The target was an AraC-type DNA-binding domain-containing protein from Bacillales.

Target sequence: MDYFERIQDSIEFIEKNLQGEVKITEISSKSCFSAFHFQRIFQAITGFSVQEYIRSRRLSEAAVLLKETRKNILEIALFFQYGSQEAFTRAFVNHFGLTPANYRRGGTIIKQQKKLTFWITKIR

Starting nanobody, numbered sequentially along the chain: QVQLVESGGGLVQAGGSLRLSCAASGSLSSSNPMGWYRQAPGKQRELVAAIISNGAAGYADSVKGRFTLSRDNAKNTVYLQMNSLKPEDTAVYYCNVGMRGDYWGQGTQVTVSS

In silico complex, binder last:
């Protein structure tokens, strides 16, 4: 059984849906695993729970939008499923150690979580 | 492919109310954020309000306390109740799904007279 390929498929689904609700049952229904078993395999392979991965990816993409666009912070928050600017700011500070506004203004370098990619050999 | 149908705009006196609706159809999931932007002549399009998948809604400061956004997930429709309207609220209001630059409705004109 190719656990890496199945986990990579779930990562692709997560990445396409970062701004939407991502339900574990939707992800696991594309595999032969229960939702519970899927979460254990996901964490074993990636080092993240599914929700930790989603949160880290959303905050990292939000950081990109803060630097690369003029979108207001509330707009970025709502885009990534934060119900208020305040909730987004708390999550961003907890994850990166500074506010979204300070990150946008300053030259601080943060460690962003990139999309996880496992090698999938395309043979034949 | 997403189709958005906006309705409810019109002319109203200051202090009045309007209710906008936007029905989304096509392949878009109700889990995406849905909301409203507006654009006054000569100004950039700005966020008014959006509702996220858990039902929480965020509002621009200029409309907080006056506008209420709600969603009917069964109909894939959002409603913007606009109360205590001011002339500054005059704009074309656009529905948006996913807060994406390429999925806009046709817009509905709201005009608030003094």
């Amino acid at each position: 059984m190719d656990y890496f390929e199945r986990i990579q498929d779930s990562i692709e689904f997560i990445e396409k849906n970062l701004q939407g609700e991502v339900k574990i049952t939707e992800i696991s229904s594309k595999s032969c695993f229960s939702a519970f078993h899927f979460q254990r395999i996901f964490q074993a392979i990636t080092g993240f729970s599914v929700q930790e991965y989603i949160r880290s990816r959303r905050l990292s993409e939000a950081a990109v939008l803060l630097k690369e666009t003029r979108k207001n912070i509330l707009e970025i928050a709502l885009f990534f499923q934060y119900g208020s600017q305040e909730a987004f700011t708390r999550a961003f500070v907890n994850h990166f150690g500074l506010t979204p506004a300070n990150y946008r203004r300053g030259g601080t370098i943060i460690k962003q979580q990139k999309k996880l990619t496992f090698w999938i050999t395309k043979i034949r | 492919q997403v189709q958005l149908v906006e309705s409810g705009g019109g002319l109203v006196q200051a202090g009045g109310s309007l209710r906008l609706s936007c029905a989304a159809s096509g392949s878009l999931s109700s889990s995406n954020p849905m909301g409203w932007y507006r654009q006054a002549p000569g100004k950039q399009r700005e966020l008014v309000a959006a509702i996220i998948s858990n039902g929480a809604a965020g509002y621009a400061d200029s409309v907080k306390g006056r506008f209420t956004l709600s969603r009917d997930n069964a109909k894939n429709t959002v409603y913007l109740q606009m109360n205590s309207l001011k002339p500054e609220d005059t704009a074309v209001y656009y529905c948006n799904v996913g807060m994406r630059g390429d999925y806009w409705g046709q817009g509905t004109q709201v005009t608030v007279s003094s």

All structures and binding outcomes described here were computed, and none was measured.

## Mutant 1: Y59W

Y59W scored far below the starting design, the first incumbent. The binder's Tyr59, in CDR2, had only grazed the target's Leu74, and with tryptophan there the complex could not be modelled with confidence. The larger ring may have been hard to accommodate, but so faint an original contact did not explain the size of the drop.

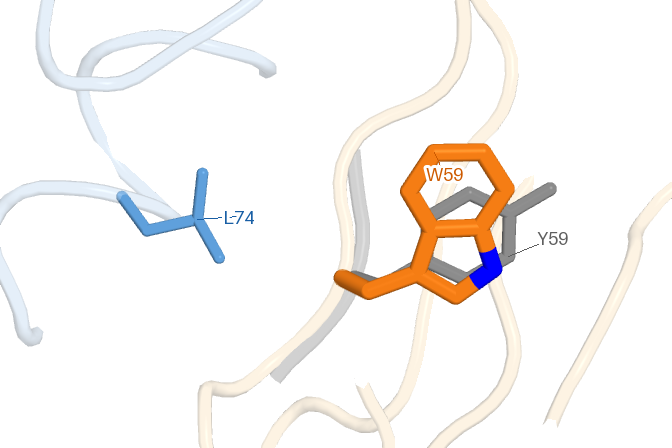
Y59W beside the target's Leu74, with the old side chain in gray, the new one in orange and target residues in blue. Only one of the repeated predictions is pictured each time, with dashes for its possible hydrogen bonds; a bond that most other predictions lack is treated as absent in the text.

## Mutant 2: N32Y and S53R

Together, N32Y in CDR1 and S53R in CDR2 underperformed the incumbent in silico. Tyr32 packed against the target's Gly20, which Asn32 had only brushed. Arg53 formed a salt bridge with the target's Glu21 and kept the backbone hydrogen bond to Gln81, but lost serine's second bond to that residue. The binder's Gly98 also gained a backbone bond to the target's Gln19. Exposed salt bridges compete with water, which may have limited the benefit.

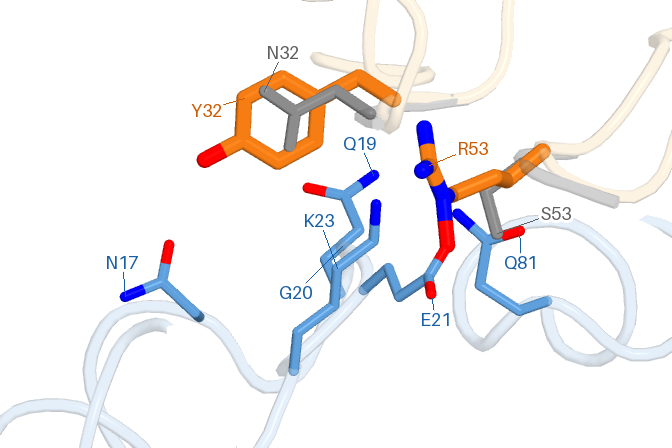
N32Y and S53R near the target's Gln19, Gly20, Glu21 and Gln81.

## Mutant 3: S53V and A56Y

The calculation strongly disfavored the CDR2 pair S53V and A56Y, and gave no reliable pose. Valine lacked the hydroxyl that let Ser53 make a side-chain hydrogen bond to the target's Gln81. Tyrosine added a large ring where Ala56 had just reached the target's Gly83. Either change could have been responsible.

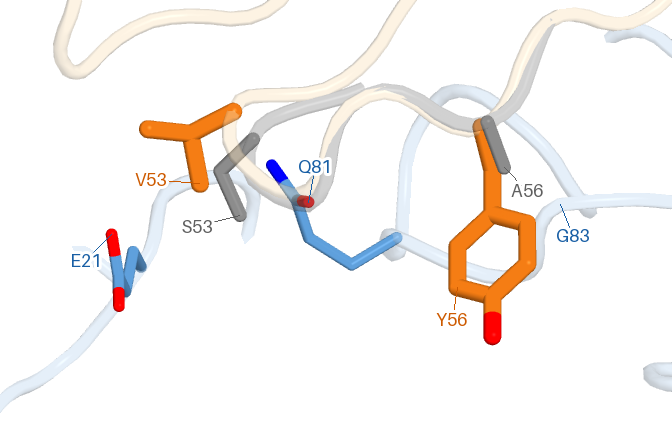
S53V and A56Y laid onto the earlier design's pose, with the target's Glu21, Gln81 and Gly83.

## Mutant 4: A50F and G58L

A50F with G58L was computed to be highly unfavorable. In CDR2, Ala50 had rested against the target's Leu78, while Gly58 had lightly touched Leu78 and Gly83. Enlarging both binder residues may have crowded the same leucine, though the mutant yielded no trustworthy pose in which to check.

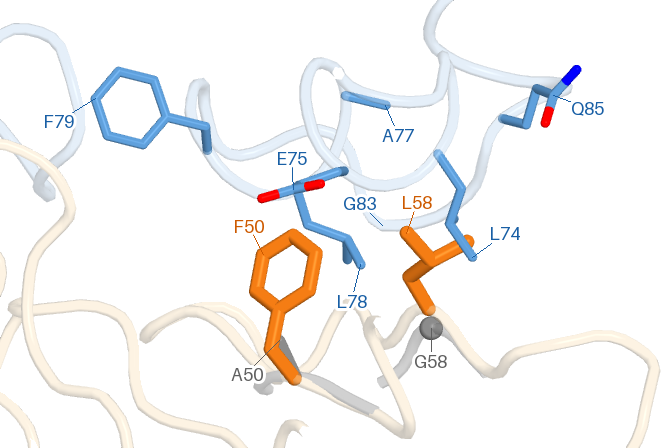
A50F and G58L laid onto the earlier design's pose, around the target's Leu74, Leu78 and Gly83.

## Mutant 5: G58I

G58I alone fell far below the incumbent in silico and left the binding mode unresolved. A branched hydrophobic side chain might seem a natural partner for the target's Leu78, but the binder's glycine may have been needed for the close approach or backbone freedom it allowed.

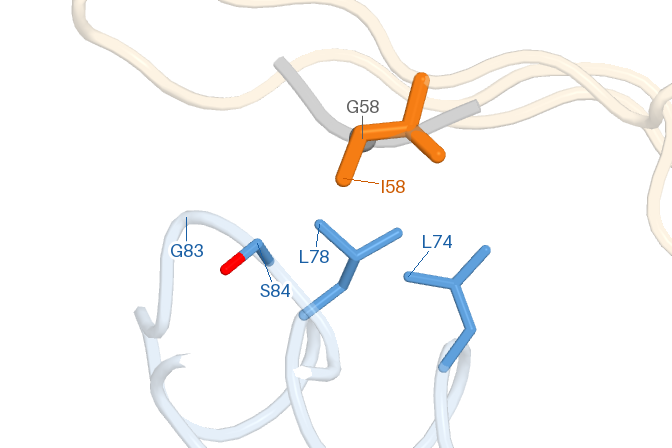
G58I with the target's Leu74, Leu78, Gly83 and Ser84.

## Mutant 6: S53R and G58I

Combining S53R with G58I was heavily disfavored by the calculation. No dependable pose emerged, so a salt bridge from Arg53 to the target's Glu21 could not be confirmed. Ile58 had already produced a similar drop alone, and the arginine did not rescue it.

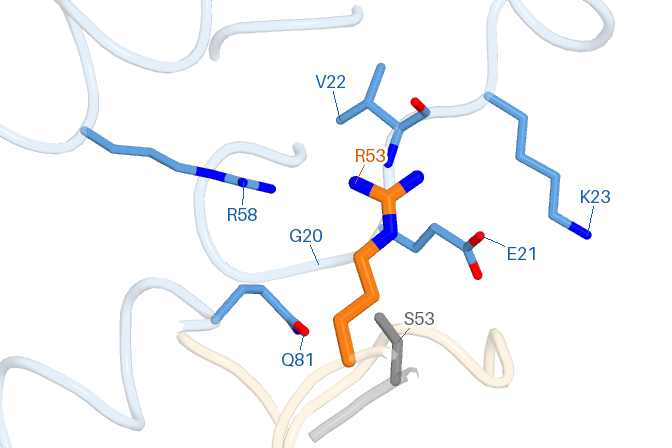
S53R laid onto the earlier design's pose, near the target's Glu21, Lys23 and Gln81.

## Mutant 7: I52V and G58Y

The mutant carrying I52V and G58Y scored below the incumbent. In CDR2, Ile52 had spanned the target's Leu78, Gln81, Tyr82 and Gly83, whereas the shorter valine retained only Gln81 and Gly83. Tyr58 lay against the target's Leu74, showing that a large residue there did not always abolish the pose. Elsewhere, the binder's Pro33 gained packing on the target's Gln81, while its Leu47 and Met99 both lost packing on Glu75.

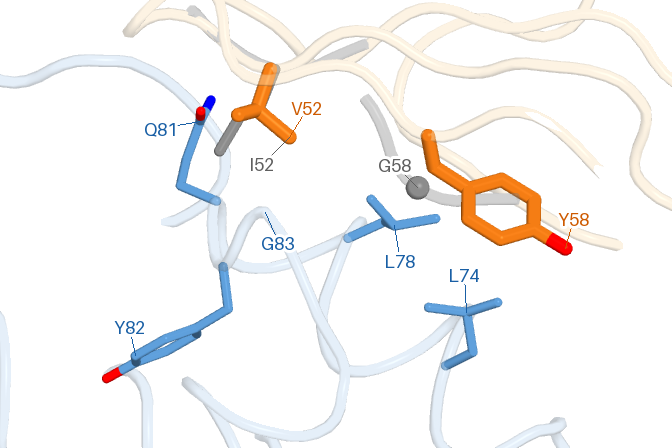
I52V and G58Y with the target's Leu74, Leu78, Gln81, Tyr82 and Gly83.

## Mutant 8: G58A

G58A underperformed in silico. The added methyl group packed against the target's Leu78, but the binder's Met99 lost its packing on Glu75. That even the smallest addition carried a cost suggested that glycine helped the nanobody seat itself on this surface.

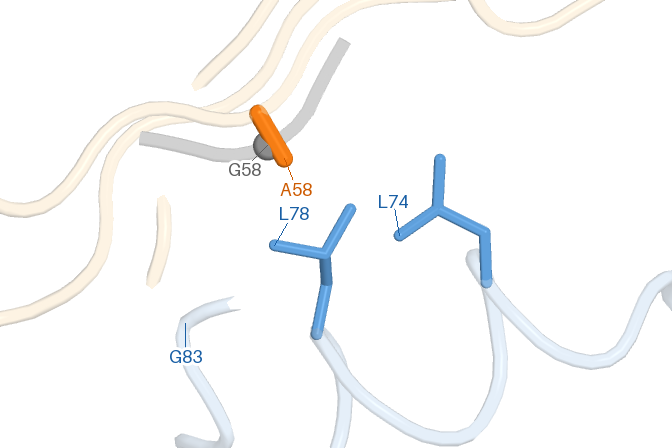
G58A beside the target's Leu74, Leu78 and Gly83.

## Mutant 9: S31G

S31G scored above the starting design and became the incumbent. This CDR1 position gave up its packing on the target's Glu21 while keeping its backbone hydrogen bond to Gln81. No added contact explained the gain. Glycine tolerates backbone angles that strain other residues, so it may have let the loop make that bond more comfortably.

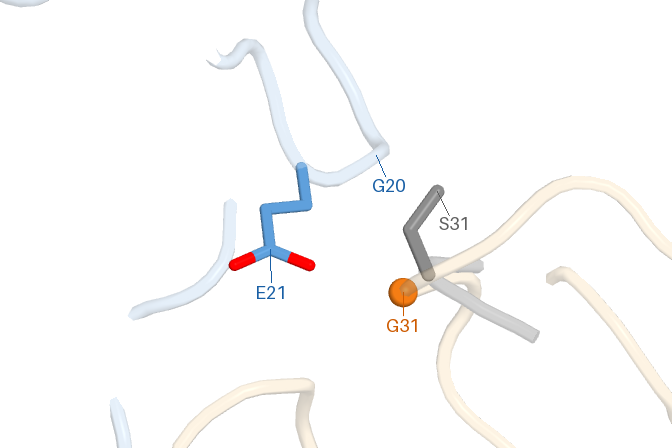
S31G near the target's Gly20 and Glu21.

## Mutant 10: S53Y and M99H

S53Y with M99H scored about level with the incumbent and was not carried forward. Tyr53 kept the packing on the target's Glu21 and the backbone bond to Gln81, trading serine's other Gln81 bond for one to Lys23. In CDR3, Met99 had covered the target's Glu75, Leu78 and Phe79, but the more polar histidine only skimmed Lys16 and Gln19.

Three contacts appeared elsewhere: the binder's Ser29 hydrogen-bonded to the target's Asn17, its Pro33 packed on Leu78, and its Asp102 formed a salt bridge with Lys71. Gains and losses may have cancelled.

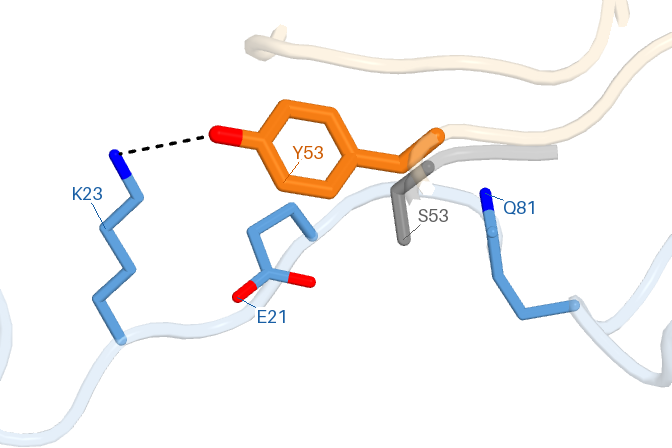
S53Y with the target's Glu21, Lys23 and Gln81.

## Mutant 11: G31F and A57S

The calculation was essentially indifferent to G31F with A57S, and the incumbent stayed. Phe31 lost the backbone bond to the target's Gln81 and found no stable partner. In CDR2, Ser57 grazed the target's Leu78, where alanine had grazed Gly83.

The whole pose shifted, and the binder's Ile52 left the target's Gln81, Tyr82 and Gly83. In apparent compensation, the binder's Asn32 and Leu47 packed on the target's Phe79 and Asn72, respectively, and its Asn54 hydrogen-bonded to Gln81.

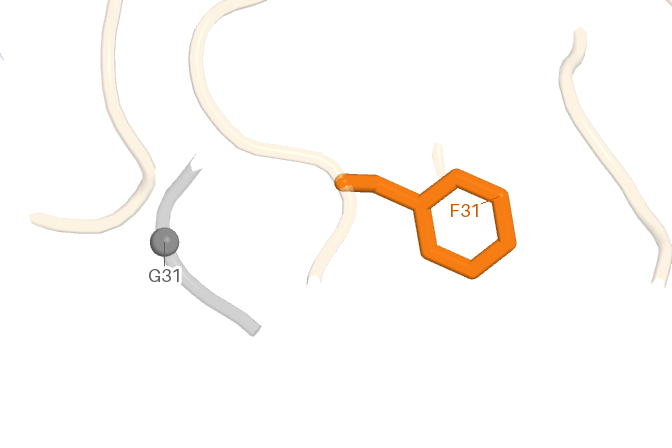
G31F with the old binder laid onto the new pose and no target residue close enough to be drawn.

## Mutant 12: S53H and G98N

S53H paired with G98N was computed to be unfavorable. His53 gained a hydrogen bond to the target's Glu21 but kept only the backbone bond to Gln81. In CDR3, the polar Asn98 made no more than the glancing contact glycine had with the target's Phe79. The binder's Ile52 also lost its packing on the target's Gly83. The cost could not be assigned to either mutation.

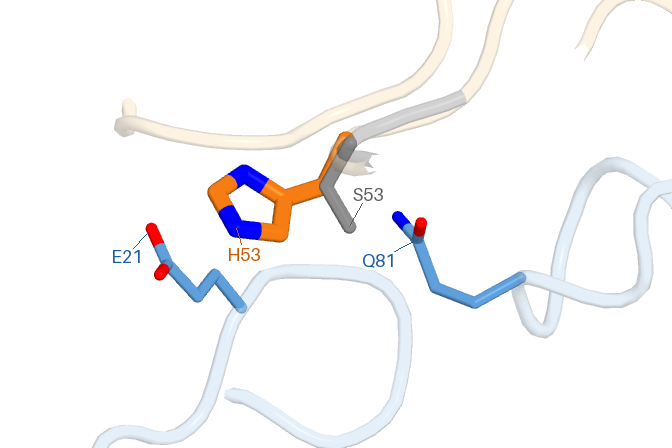
S53H beside the target's Glu21 and Gln81.

## Mutant 13: G58I

On the Gly31 background, G58I scored far below the incumbent. The binder's Gly58 had sat just within reach of the target's Leu74, Leu78 and Gly83, and isoleucine again left the model without a credible pose. The change in CDR1 had not made this CDR2 site tolerant of it.

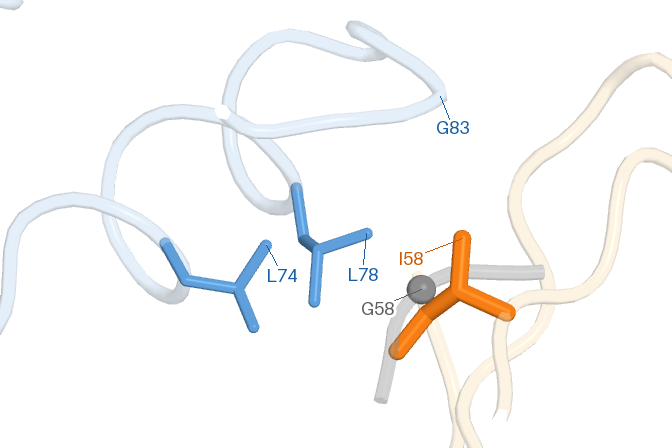
G58I among the target's Leu74, Leu78 and Gly83.

## Mutant 14: G98L

G98L outperformed the incumbent in silico and replaced it. Where glycine had hardly reached the target's Phe79, leucine packed against both Leu78 and Phe79. The binder's Pro33 also settled onto Leu78, while its Met99 came away from it. Covering these two hydrophobic helix residues with a nonpolar side chain probably accounted for the gain.

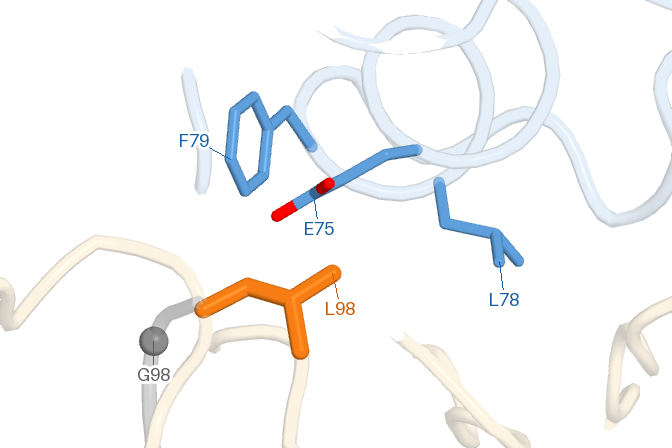
G98L with the target's Glu75, Leu78 and Phe79.

## Mutant 15: G31Y and Y59R

G31Y plus Y59R underperformed by a wide margin in silico. Tyr31 exchanged the backbone bond to the target's Gln81 for packing on Asn17 and a backbone-to-backbone bond with Gly20. Arg59, like the tyrosine before it, scarcely touched the target's Leu74, and the binder's Ile52 lost its packing on Tyr82. A looser hold on the target's Gln81 loop may have contributed, although mutant 11 had absorbed similar losses in a shifted pose.

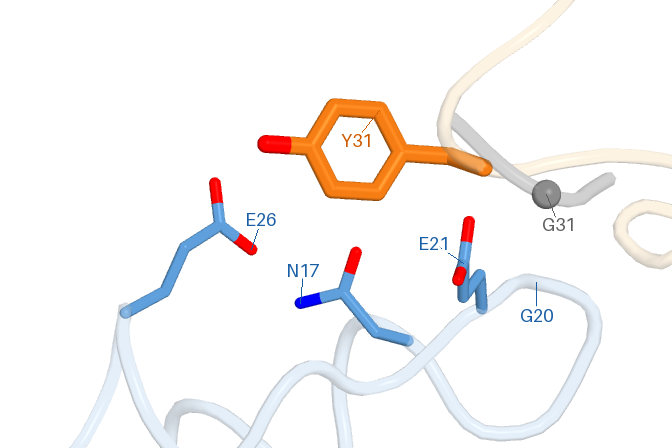
G31Y with the old binder laid onto the new pose, near the target's Asn17, Gly20 and Glu21.

## Mutant 16: G31L and L98I

The calculation strongly disfavored G31L with L98I. Leu31 lost the backbone bond to the target's Gln81 and made no lasting contact. Ile98, which branches closer to the backbone than leucine, held the target's Phe79 but no longer packed on Leu78. The binder's Ile52 again lost the target's Tyr82. Both mutations removed contacts, so neither could be singled out.

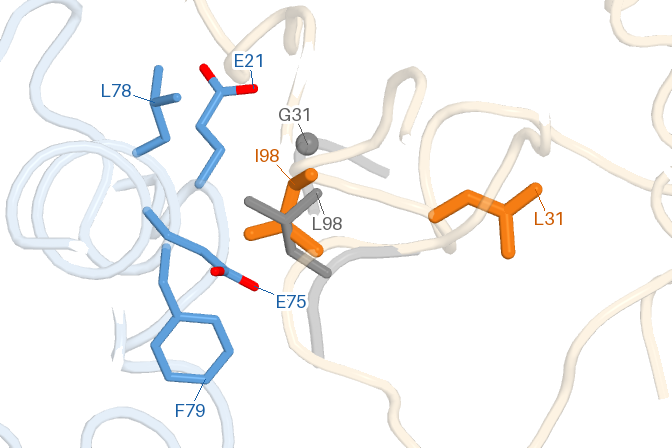
G31L and L98I with the target's Glu21, Glu75, Leu78 and Phe79.

## Mutant 17: M99P

M99P scored below the incumbent. By this stage Met99 only brushed the target's Phe79, and proline packed against both Gln19 and Phe79. However, the binder's Pro33 lost its packing on Leu78 and Phe79, and its Leu98 lost Leu78. Proline's rigid ring may have reshaped CDR3 at its neighbors' expense.

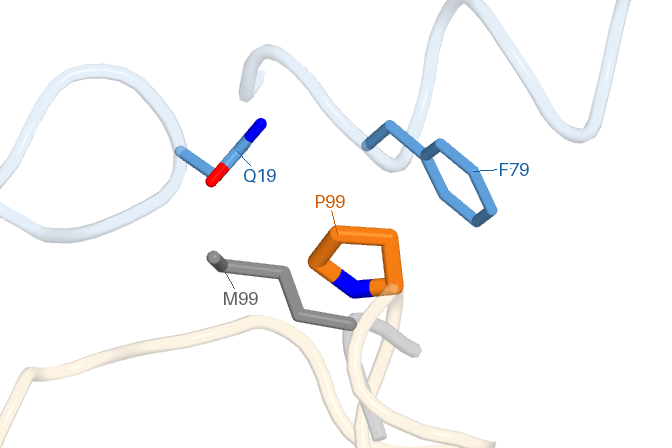
M99P beside the target's Gln19 and Phe79.

## Mutant 18: M99P and R100P

M99P together with R100P was favored by the calculation, and this mutant became the incumbent. Pro99 again packed on the target's Gln19 and Phe79, and Pro100 added packing on Phe79 where arginine had made no consistent contact. The binder's Pro33 still lost the target's Leu78 and Phe79, and its Ile52 lost Leu78.

Since M99P alone had been unfavorable, R100P made the difference on that background, though it was never tested by itself. Consecutive prolines may have stiffened CDR3 in a shape that presented both rings to the target's aromatic side chain.

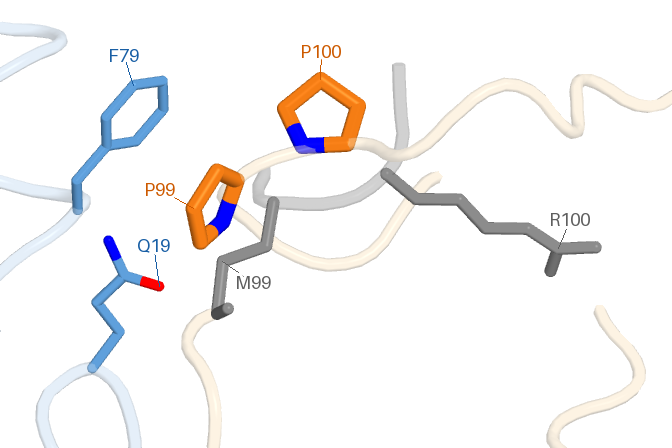
M99P and R100P with the target's Gln19 and Phe79.

## Mutant 19: N32F and I52T

N32F with I52T was computed to be very unfavorable, and no convincing pose was found. Phenylalanine added bulk where Asn32 had lightly touched the target's Gln19, Gly20 and Gln81. Threonine put a smaller, polar side chain where Ile52 had packed on the target's Gln81, Tyr82 and Gly83. Either could have disrupted the fit.

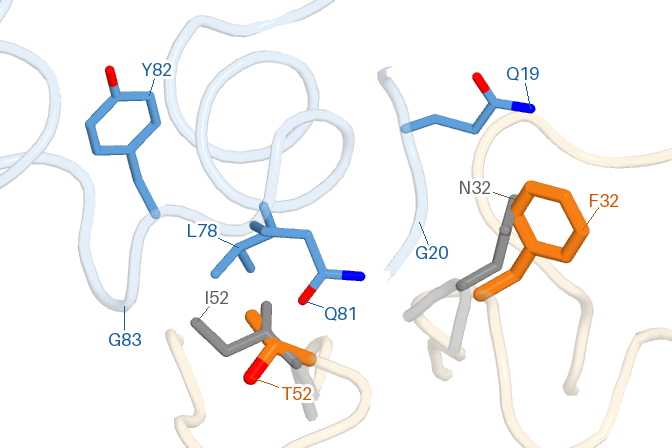
N32F and I52T near the target's Gln19, Gly20, Gln81, Tyr82 and Gly83.

## The final design and the target's preferences

The best design was mutant 18, which carried S31G, G98L, M99P and R100P. It scored far above the starting nanobody in silico, with a confidently predicted interface.

Final sequence: QVQLVESGGGLVQAGGSLRLSCAASGSLSSGNPMGWYRQAPGKQRELVAAIISNGAAGYADSVKGRFTLSRDNAKNTVYLQMNSLKPEDTAVYYCNVLPPGDYWGQGTQVTVSS

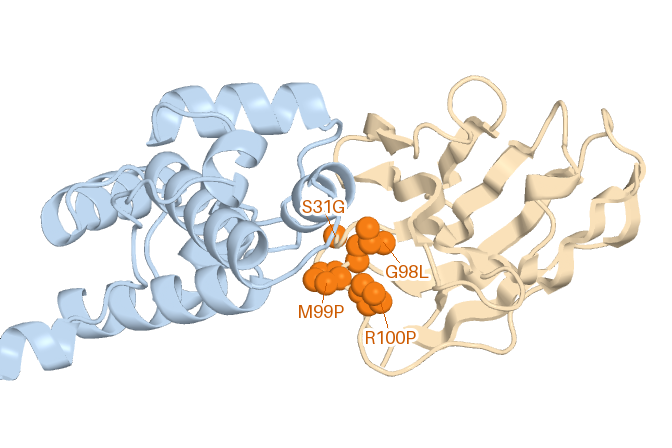
The final complex, with the target in pale blue, the binder in pale orange and side chains that differ from the start as orange spheres.

The predictions favored nonpolar cover for the target's helix. The binder's Leu98, Pro99 and Pro100 gathered around Phe79, with Pro99 helping only alongside Pro100. The small Ala50 met the target's Leu78, framework Leu47 packed on Leu74 and Glu75, and framework Tyr37 hydrogen-bonded to Glu75.

At the target's loops, the predictions favored hydrogen bonds and a close fit. Gln81 bonded to the backbone of the binder's Gly31 and twice to its Ser53, while Glu21 made a backbone bond with Ser30. The binder's hydrophobic Ile52 lay across Gln81, Tyr82 and Gly83.

The clearest changes to avoid were replacing the binder's Gly58 and putting tryptophan at its position 59. Bulky residues at binder position 31, smaller ones at 52 and replacements for Ser53 never came out ahead either, although these were tested only in pairs.